# Reshaping a nanobody against a DUF721 domain

The target is a DUF721 domain-containing protein from the Bacteroidota/Chlorobiota group. The binding site runs from its N-terminal tail across helices that present both hydrophobic and charged side chains, and takes in a loop near the C terminus.

Target sequence: MLSGFKSIKEVFENEPKLRGIRSVVKESLAVYDFFIIFPEFKKAVIPQKVEKKRLFLKIENPVWRNELKFKETEIVKKINSHFKTEIIKWIKFIS

Starting nanobody: QVQLVESGGGLVQPGGSLRLSCVDSRSFFYYYTRNWYRQAPGKERELVAALLLGGLTIYADSVKGRFTISRDNAKNTVYLQMRDLKPEDTAVYYCNLFDLVTLEDLPWGQGTQVTVSS

Residues are numbered sequentially along each chain, not by an antibody scheme. Every structure and effect described here comes from a computed prediction of the interface, not from measurement. Each design is made from, and compared with, the best one so far, which I call the baseline.

## Y30L, F98V and L103D

In the starting nanobody, CDR1 residue Y30 lies against target L29, Y32 and D33. In CDR3, F98 rests on target I8 and K9, and L103 on R22. With all three replaced, the design is predicted to bind far more weakly. No reliable pose emerges, so there are no new contacts to read. Losing two aromatic rings may strip away too much packing surface.

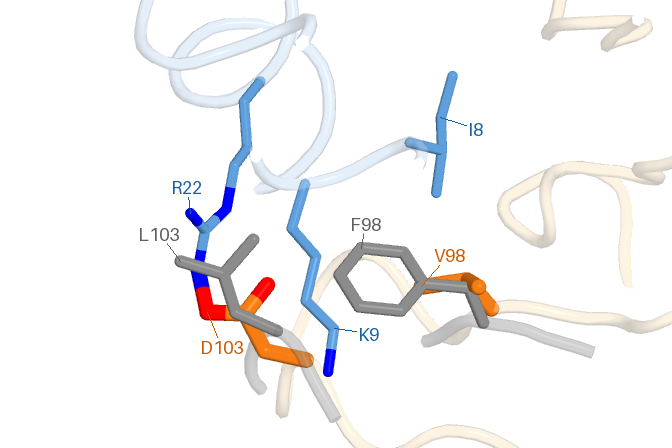
Binder L103D and F98V by target I8, K9 and R22, with old side chains gray, new ones orange and target residues blue. These views use one predicted model apiece and draw its polar contacts as dashes; only those that persist from model to model count as bonds in the text.

## N35F, I58M and L103S

N35 in CDR1 sits against target I8, I58 in CDR2 grazes I8, V11 and L18, and L103 covers R22. Predicted binding is much weaker, and the nanobody's placement becomes uncertain. A phenyl ring may be too large beside I8, though the other replacements could equally be responsible.

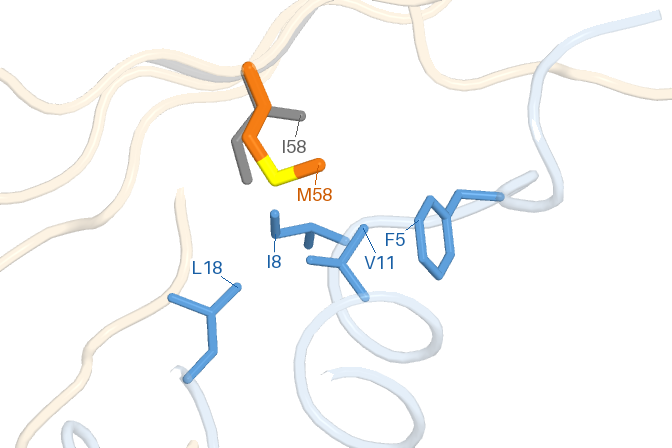
Binder I58M, laid onto the earlier design's pose, with target F5, I8, V11 and L18.

## Y30H, N96D and L100Y

Alongside Y30, this design replaces two CDR3 residues: N96, which only brushes target I8, and L100, which contacts F12 and hydrogen-bonds through its backbone to R22. It is predicted to bind more weakly, again without a dependable pose. A new charge near I8 or extra bulk near F12 might be unwelcome.

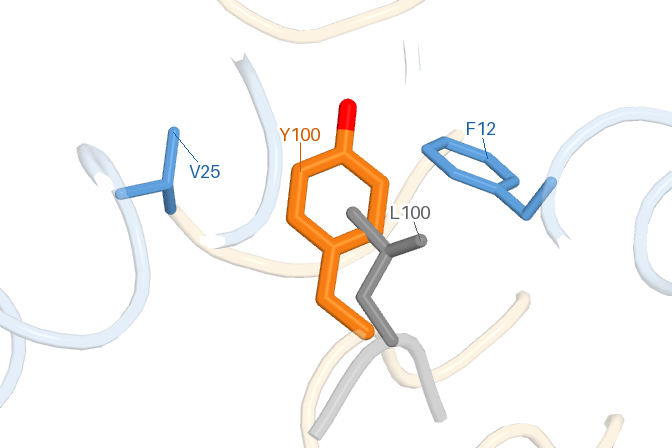
Binder L100Y with target F12 and V25.

## F29E, N35H and T102I

The binder's F29, in CDR1, has no consistent partner. N35 meets target I8, and T102 in CDR3 skims F83 and K84. The combination is predicted to bind far more weakly and has no convincing binding mode. Position 35 has again received a ring, but losing F29 could also disturb CDR1 from within.

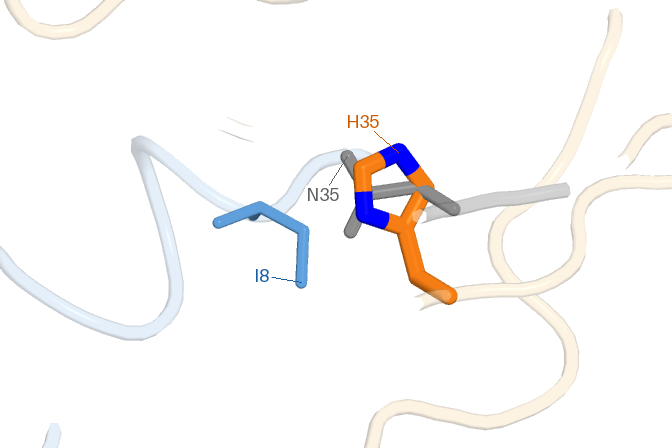
Binder N35H beside target I8.

## N35Y and L56Q

Here N35, against target I8, changes together with CDR2 residue L56, which lightly touches L18. Much weaker binding is predicted, with no trustworthy pose. Phenylalanine, histidine and tyrosine at 35 have now fared alike with different companions. That suggests there is little room beside I8, although none was tested alone.

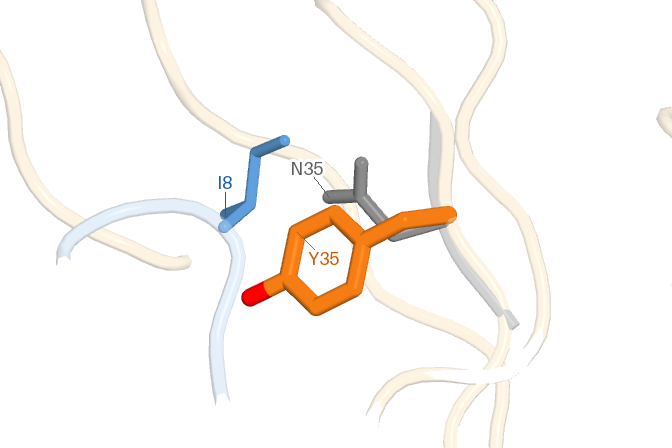
Binder N35Y, laid onto the earlier design's pose, beside target I8.

## A50V, T102Q and D105E

All three original residues are marginal: A50 in CDR2 and D105 in CDR3 graze target I8, and T102 grazes F83 and K84. The design is predicted to bind about as tightly as the baseline, and is not kept.

V50 now meets target L2 and I8, E105 rests on I8, and Q102 hydrogen-bonds to the F83 backbone. Framework L47 picks up target L2 but gives up S7 and its backbone bond with K6, while binder Y31 loses F83. The gains and losses appear to cancel.

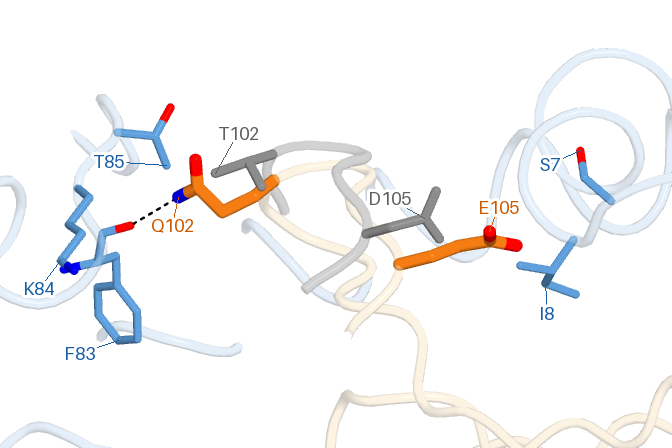
Binder T102Q and D105E with target S7, I8, F83, K84 and T85.

## Y30N, L100R and V101P

Y30 covers target L29, Y32 and D33. L100 and V101 both hydrogen-bond to R22 through their backbones, and they contact F12 and L29 respectively. This design is predicted to bind far more weakly, and its pose is unresolved. Arginine would bring positive charge close to R22, and proline would constrain the backbone that holds it, so there are several plausible causes.

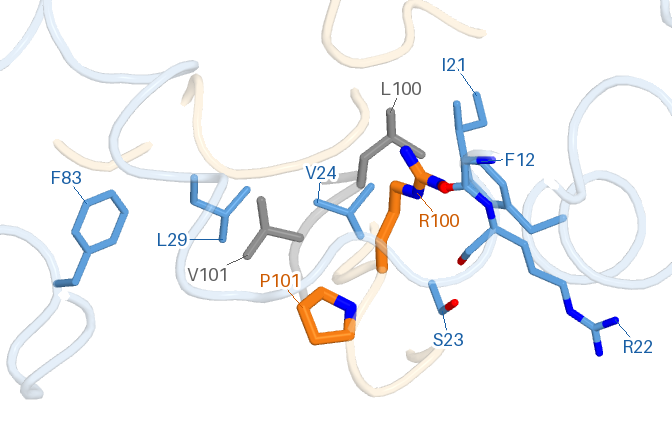
Binder L100R and V101P with target F12, I21, R22, S23, V24, L29 and F83.

## Y30W and L56I

Y30 again starts on target L29, Y32 and D33, and L56 at the edge of L18. The pair is predicted to bind more tightly and becomes the baseline.

W30 keeps L29 and Y32, reaches V25 and S28, and hydrogen-bonds to D33, while I56 only brushes I21. An indole offers a broad face and a hydrogen-bond donor, a good match for a helix surface with an acid at its edge. It is the likelier contributor, though it is not isolated. Elsewhere, framework L47 gains packing and a backbone bond with target F5, and D61 loses its bond to S3.

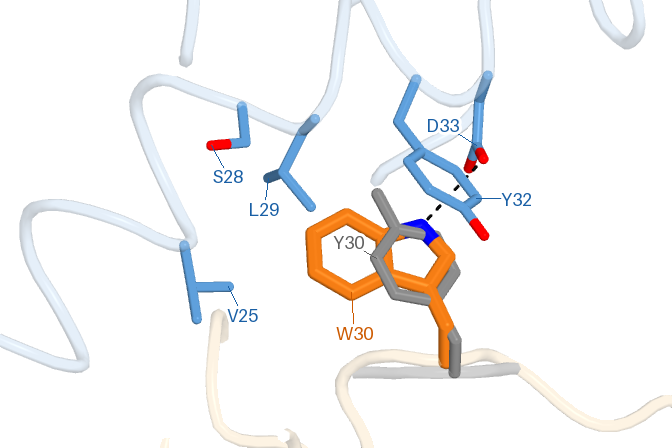
Binder Y30W with target V25, S28, L29, Y32 and D33.

## L52D, F98H and L100I

L52 in CDR2 lies on target F12, and F98 on I8 and K9. L100 now spans F12, R22 and V25 and retains its backbone bond to R22. Predicted binding falls far below the baseline, with no credible pose. Burying an aspartate against F12 would be costly, and histidine makes position 98 more polar as well.

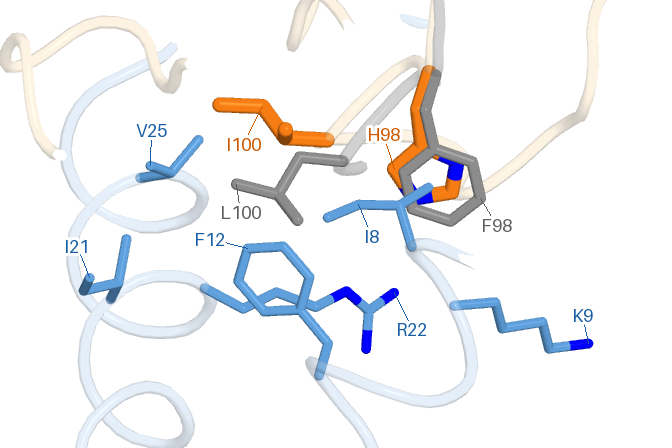
Binder L100I and F98H, laid onto the earlier design's pose, with target I8, K9, F12, I21, R22 and V25.

## G54L, I58L and L100I

In CDR2, G54 has no lasting contact and I58 rests on target F5. L100 spans F12, R22 and V25. Tighter binding is predicted, and all three replacements enter the baseline.

L58 meets target M1 and L2, while L54 still has no regular partner. I100 keeps F12, V25 and the backbone bond to R22. Binder L52 adds target L18 and F98 adds F12, although W30 loses S28 and L47 loses F5. Better hydrophobic packing around F12 and the tail may explain the gain. Since L100I is tolerated here, the previous result more likely reflects L52D or F98H.

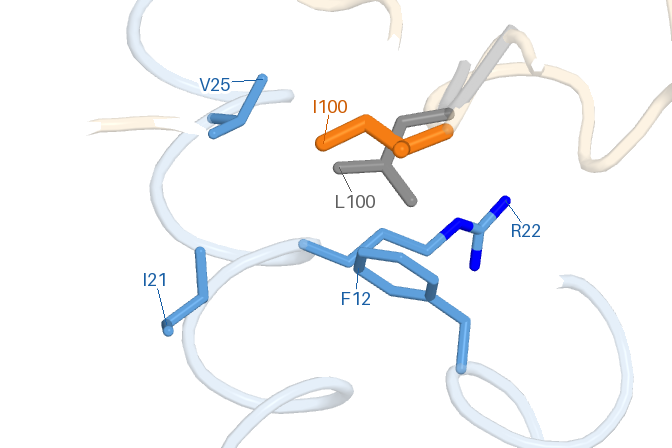
Binder L100I with target F12, I21, R22 and V25.

## F98L and L103V

F98 now bridges target I8, K9 and F12, and L103 lies along R22. With both made smaller, the nanobody is predicted to bind more weakly. L98 retains only I8, whereas V103 keeps R22 and adds K9. The lost reach at 98 seems the likelier cause.

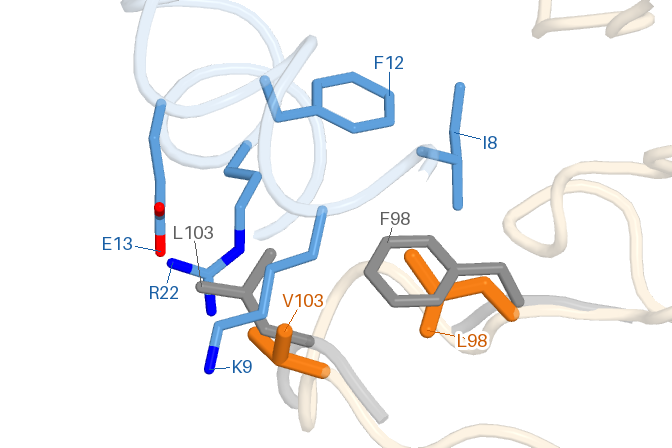
Binder F98L and L103V with target I8, K9, F12, E13 and R22.

## T33S and Y59F

The binder's T33, in CDR1, contacts target F12, and Y59 in CDR2 skims M1 and L2. Predicted binding is essentially unchanged, so the baseline stands. S33 only grazes I8 and F12, and F59 stays peripheral. Binder L53 gains target V25 and T102 gains K84. Neither the threonine methyl nor the tyrosine hydroxyl looks essential.

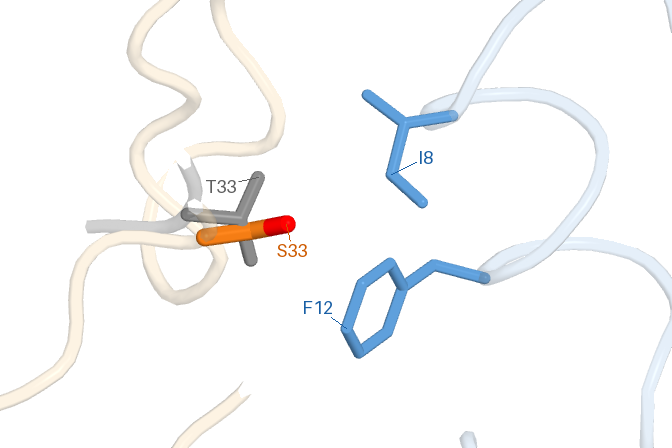
Binder T33S with target I8 and F12.

## N96Q, F98L and D105Q

N96 and D105 sit at the fringe of target I8, while F98 covers I8, K9 and F12. The design is predicted to bind more weakly.

Q96 remains marginal, Q105 has no persistent contact, and L98 again holds only I8. New contacts from binder W30 to target S28, D61 to S3 and I100 to R22 do not compensate. Seeing the same loss with different companions strengthens the case for phenylalanine at 98.

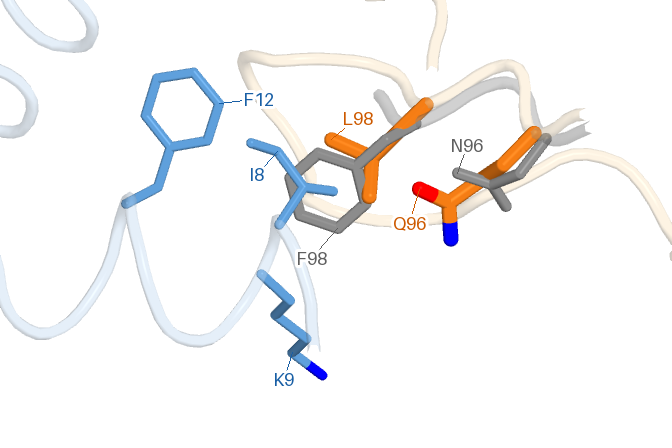
Binder F98L and N96Q with target I8, K9 and F12.

## F28P, W30Y and L58I

The binder's F28, in CDR1, has no stable target contact. W30 covers target V25, L29 and Y32 and bonds to D33, and L58 touches M1 and L2. Weaker binding is predicted.

Y30 loses V25 and the D33 bond, I58 loses M1, and P28 stays out of contact. Both reversions give up contacts, supporting tryptophan and leucine here, though proline could also alter the loop.

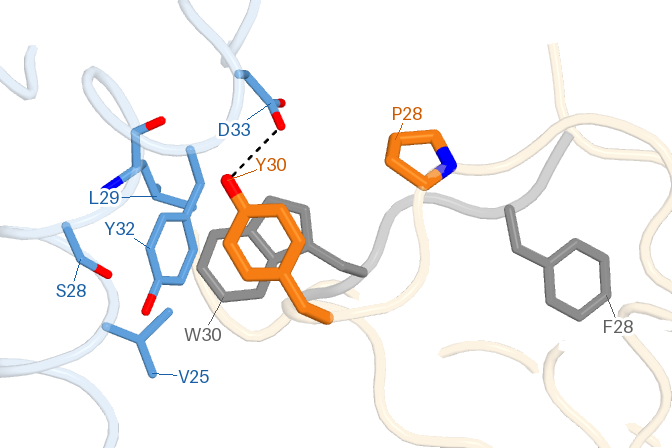
Binder W30Y and F28P with target V25, S28, L29, Y32 and D33.

## Y59H and L103P

Y59 lightly touches target M1 and L2, and L103 rests on R22. This pair is predicted to bind more weakly than the baseline. H59 grazes L2, P103 still meets R22, and binder L53 gains target I21. The contacts do not explain the decline, although proline might strain CDR3.

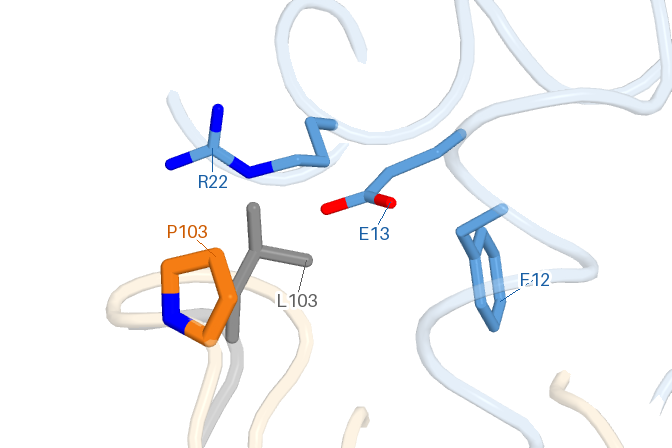
Binder L103P with target F12, E13 and R22.

## L58V, I100L and L103E

L58 contacts target M1 and L2, I100 contacts F12 and V25 with a backbone bond to R22, and L103 lies on R22. The prediction is for weaker binding.

E103 forms a salt bridge with R22, L100 adds packing there, and W30 regains S28. However, V58 only brushes L2 and V11, and F98 loses F12. An exposed salt bridge competes with water and may not repay the lost hydrophobic contact.

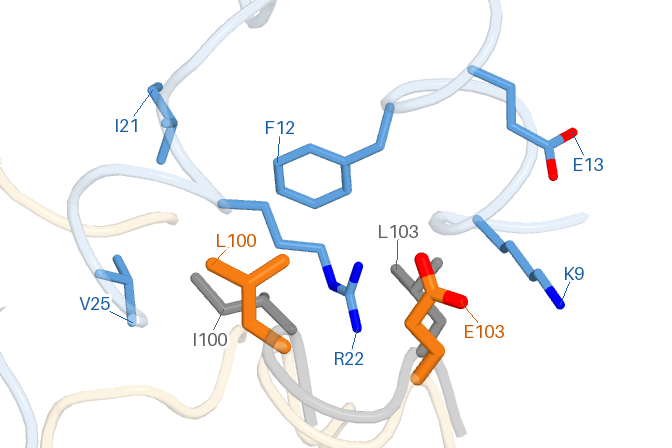
Binder I100L and L103E with target K9, F12, E13, I21, R22 and V25.

## T33S, L52V and L53P

Binder T33 touches target F12, L52 sits on F12 and L18, and its CDR2 neighbor L53 skims I21 and V25. The design is predicted to bind more tightly and takes over as the baseline.

V52 retains both partners, while S33 and P53 make only glancing contacts. The notable gain is next door, where L54 now settles on target I21 and V24. W30 also recovers S28, and L47 loses its backbone bond with K6. T33S was part of a neutral pair earlier, so I suspect that valine and proline reshape CDR2 and bring L54 onto the helix.

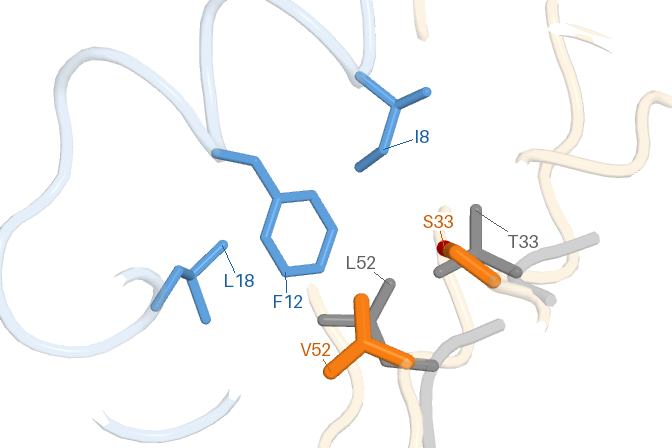
Binder L52V and T33S with target I8, F12 and L18.

## V52M, F98W and L103A

V52 contacts target F12 and L18, F98 covers I8, K9 and F12, and L103 lies along R22. Together, these replacements are predicted to bind more weakly.

M52 and W98 keep the same partners, but A103 only grazes K9 and R22. Binder P53 gains target V25 and I56 gains L18, yet L54 and I100 both lose V25, and V101 loses its backbone bond to R22. Extra bulk around F12 may displace the loops, or alanine may leave R22 poorly supported.

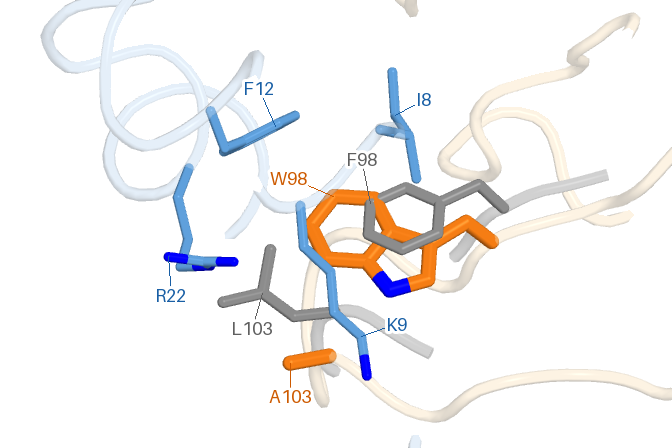
Binder F98W and L103A with target I8, K9, F12 and R22.

## The resulting nanobody

The best design carries Y30W, T33S, L52V, L53P, G54L, L56I, I58L and L100I. It is predicted to bind far more tightly than the starting nanobody, with a confidently modelled interface.

Final sequence: QVQLVESGGGLVQPGGSLRLSCVDSRSFFWYYSRNWYRQAPGKERELVAALVPLGITLYADSVKGRFTISRDNAKNTVYLQMRDLKPEDTAVYYCNLFDIVTLEDLPWGQGTQVTVSS

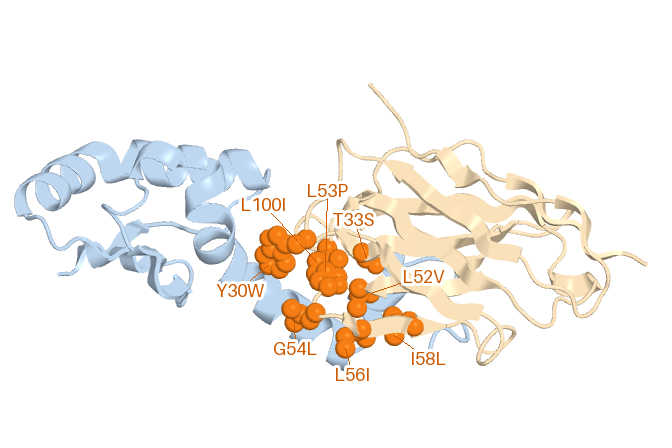
The final complex, with the target pale blue, the binder pale orange and side chains that differ from the start as orange spheres.

## What this target wants from a binder

The predictions favor broad hydrophobic coverage secured by a few hydrogen bonds. In CDR1, that means tryptophan at 30, spanning target V25, S28, L29 and Y32 and bonding to D33, with Y31 on L29 and F83. In CDR2, they favor aliphatic side chains around a proline at 53: V52 on target F12 and L18, L54 on I21, V24 and V25, I56 on I21, and L58 on M1 and L2.

In CDR3, phenylalanine at 98 suits target I8, K9 and F12, and isoleucine at 100 fits against F12, R22 and V25. The backbones of 100 and 101 hold R22, with L103 packed alongside. The framework contributes too, with Y37 bonding to the target I8 backbone, L47 covering L2 and I8, and D61 bonding to S3.

The predictions argue against rings at binder position 35, charge at 52 or 100, smaller residues at 30 or 98, and proline in place of V101 or L103. Even a salt bridge from 103 to R22 did not rescue its design. Because every replacement came with others, these preferences are inferences, and they are firmest where a pattern recurs.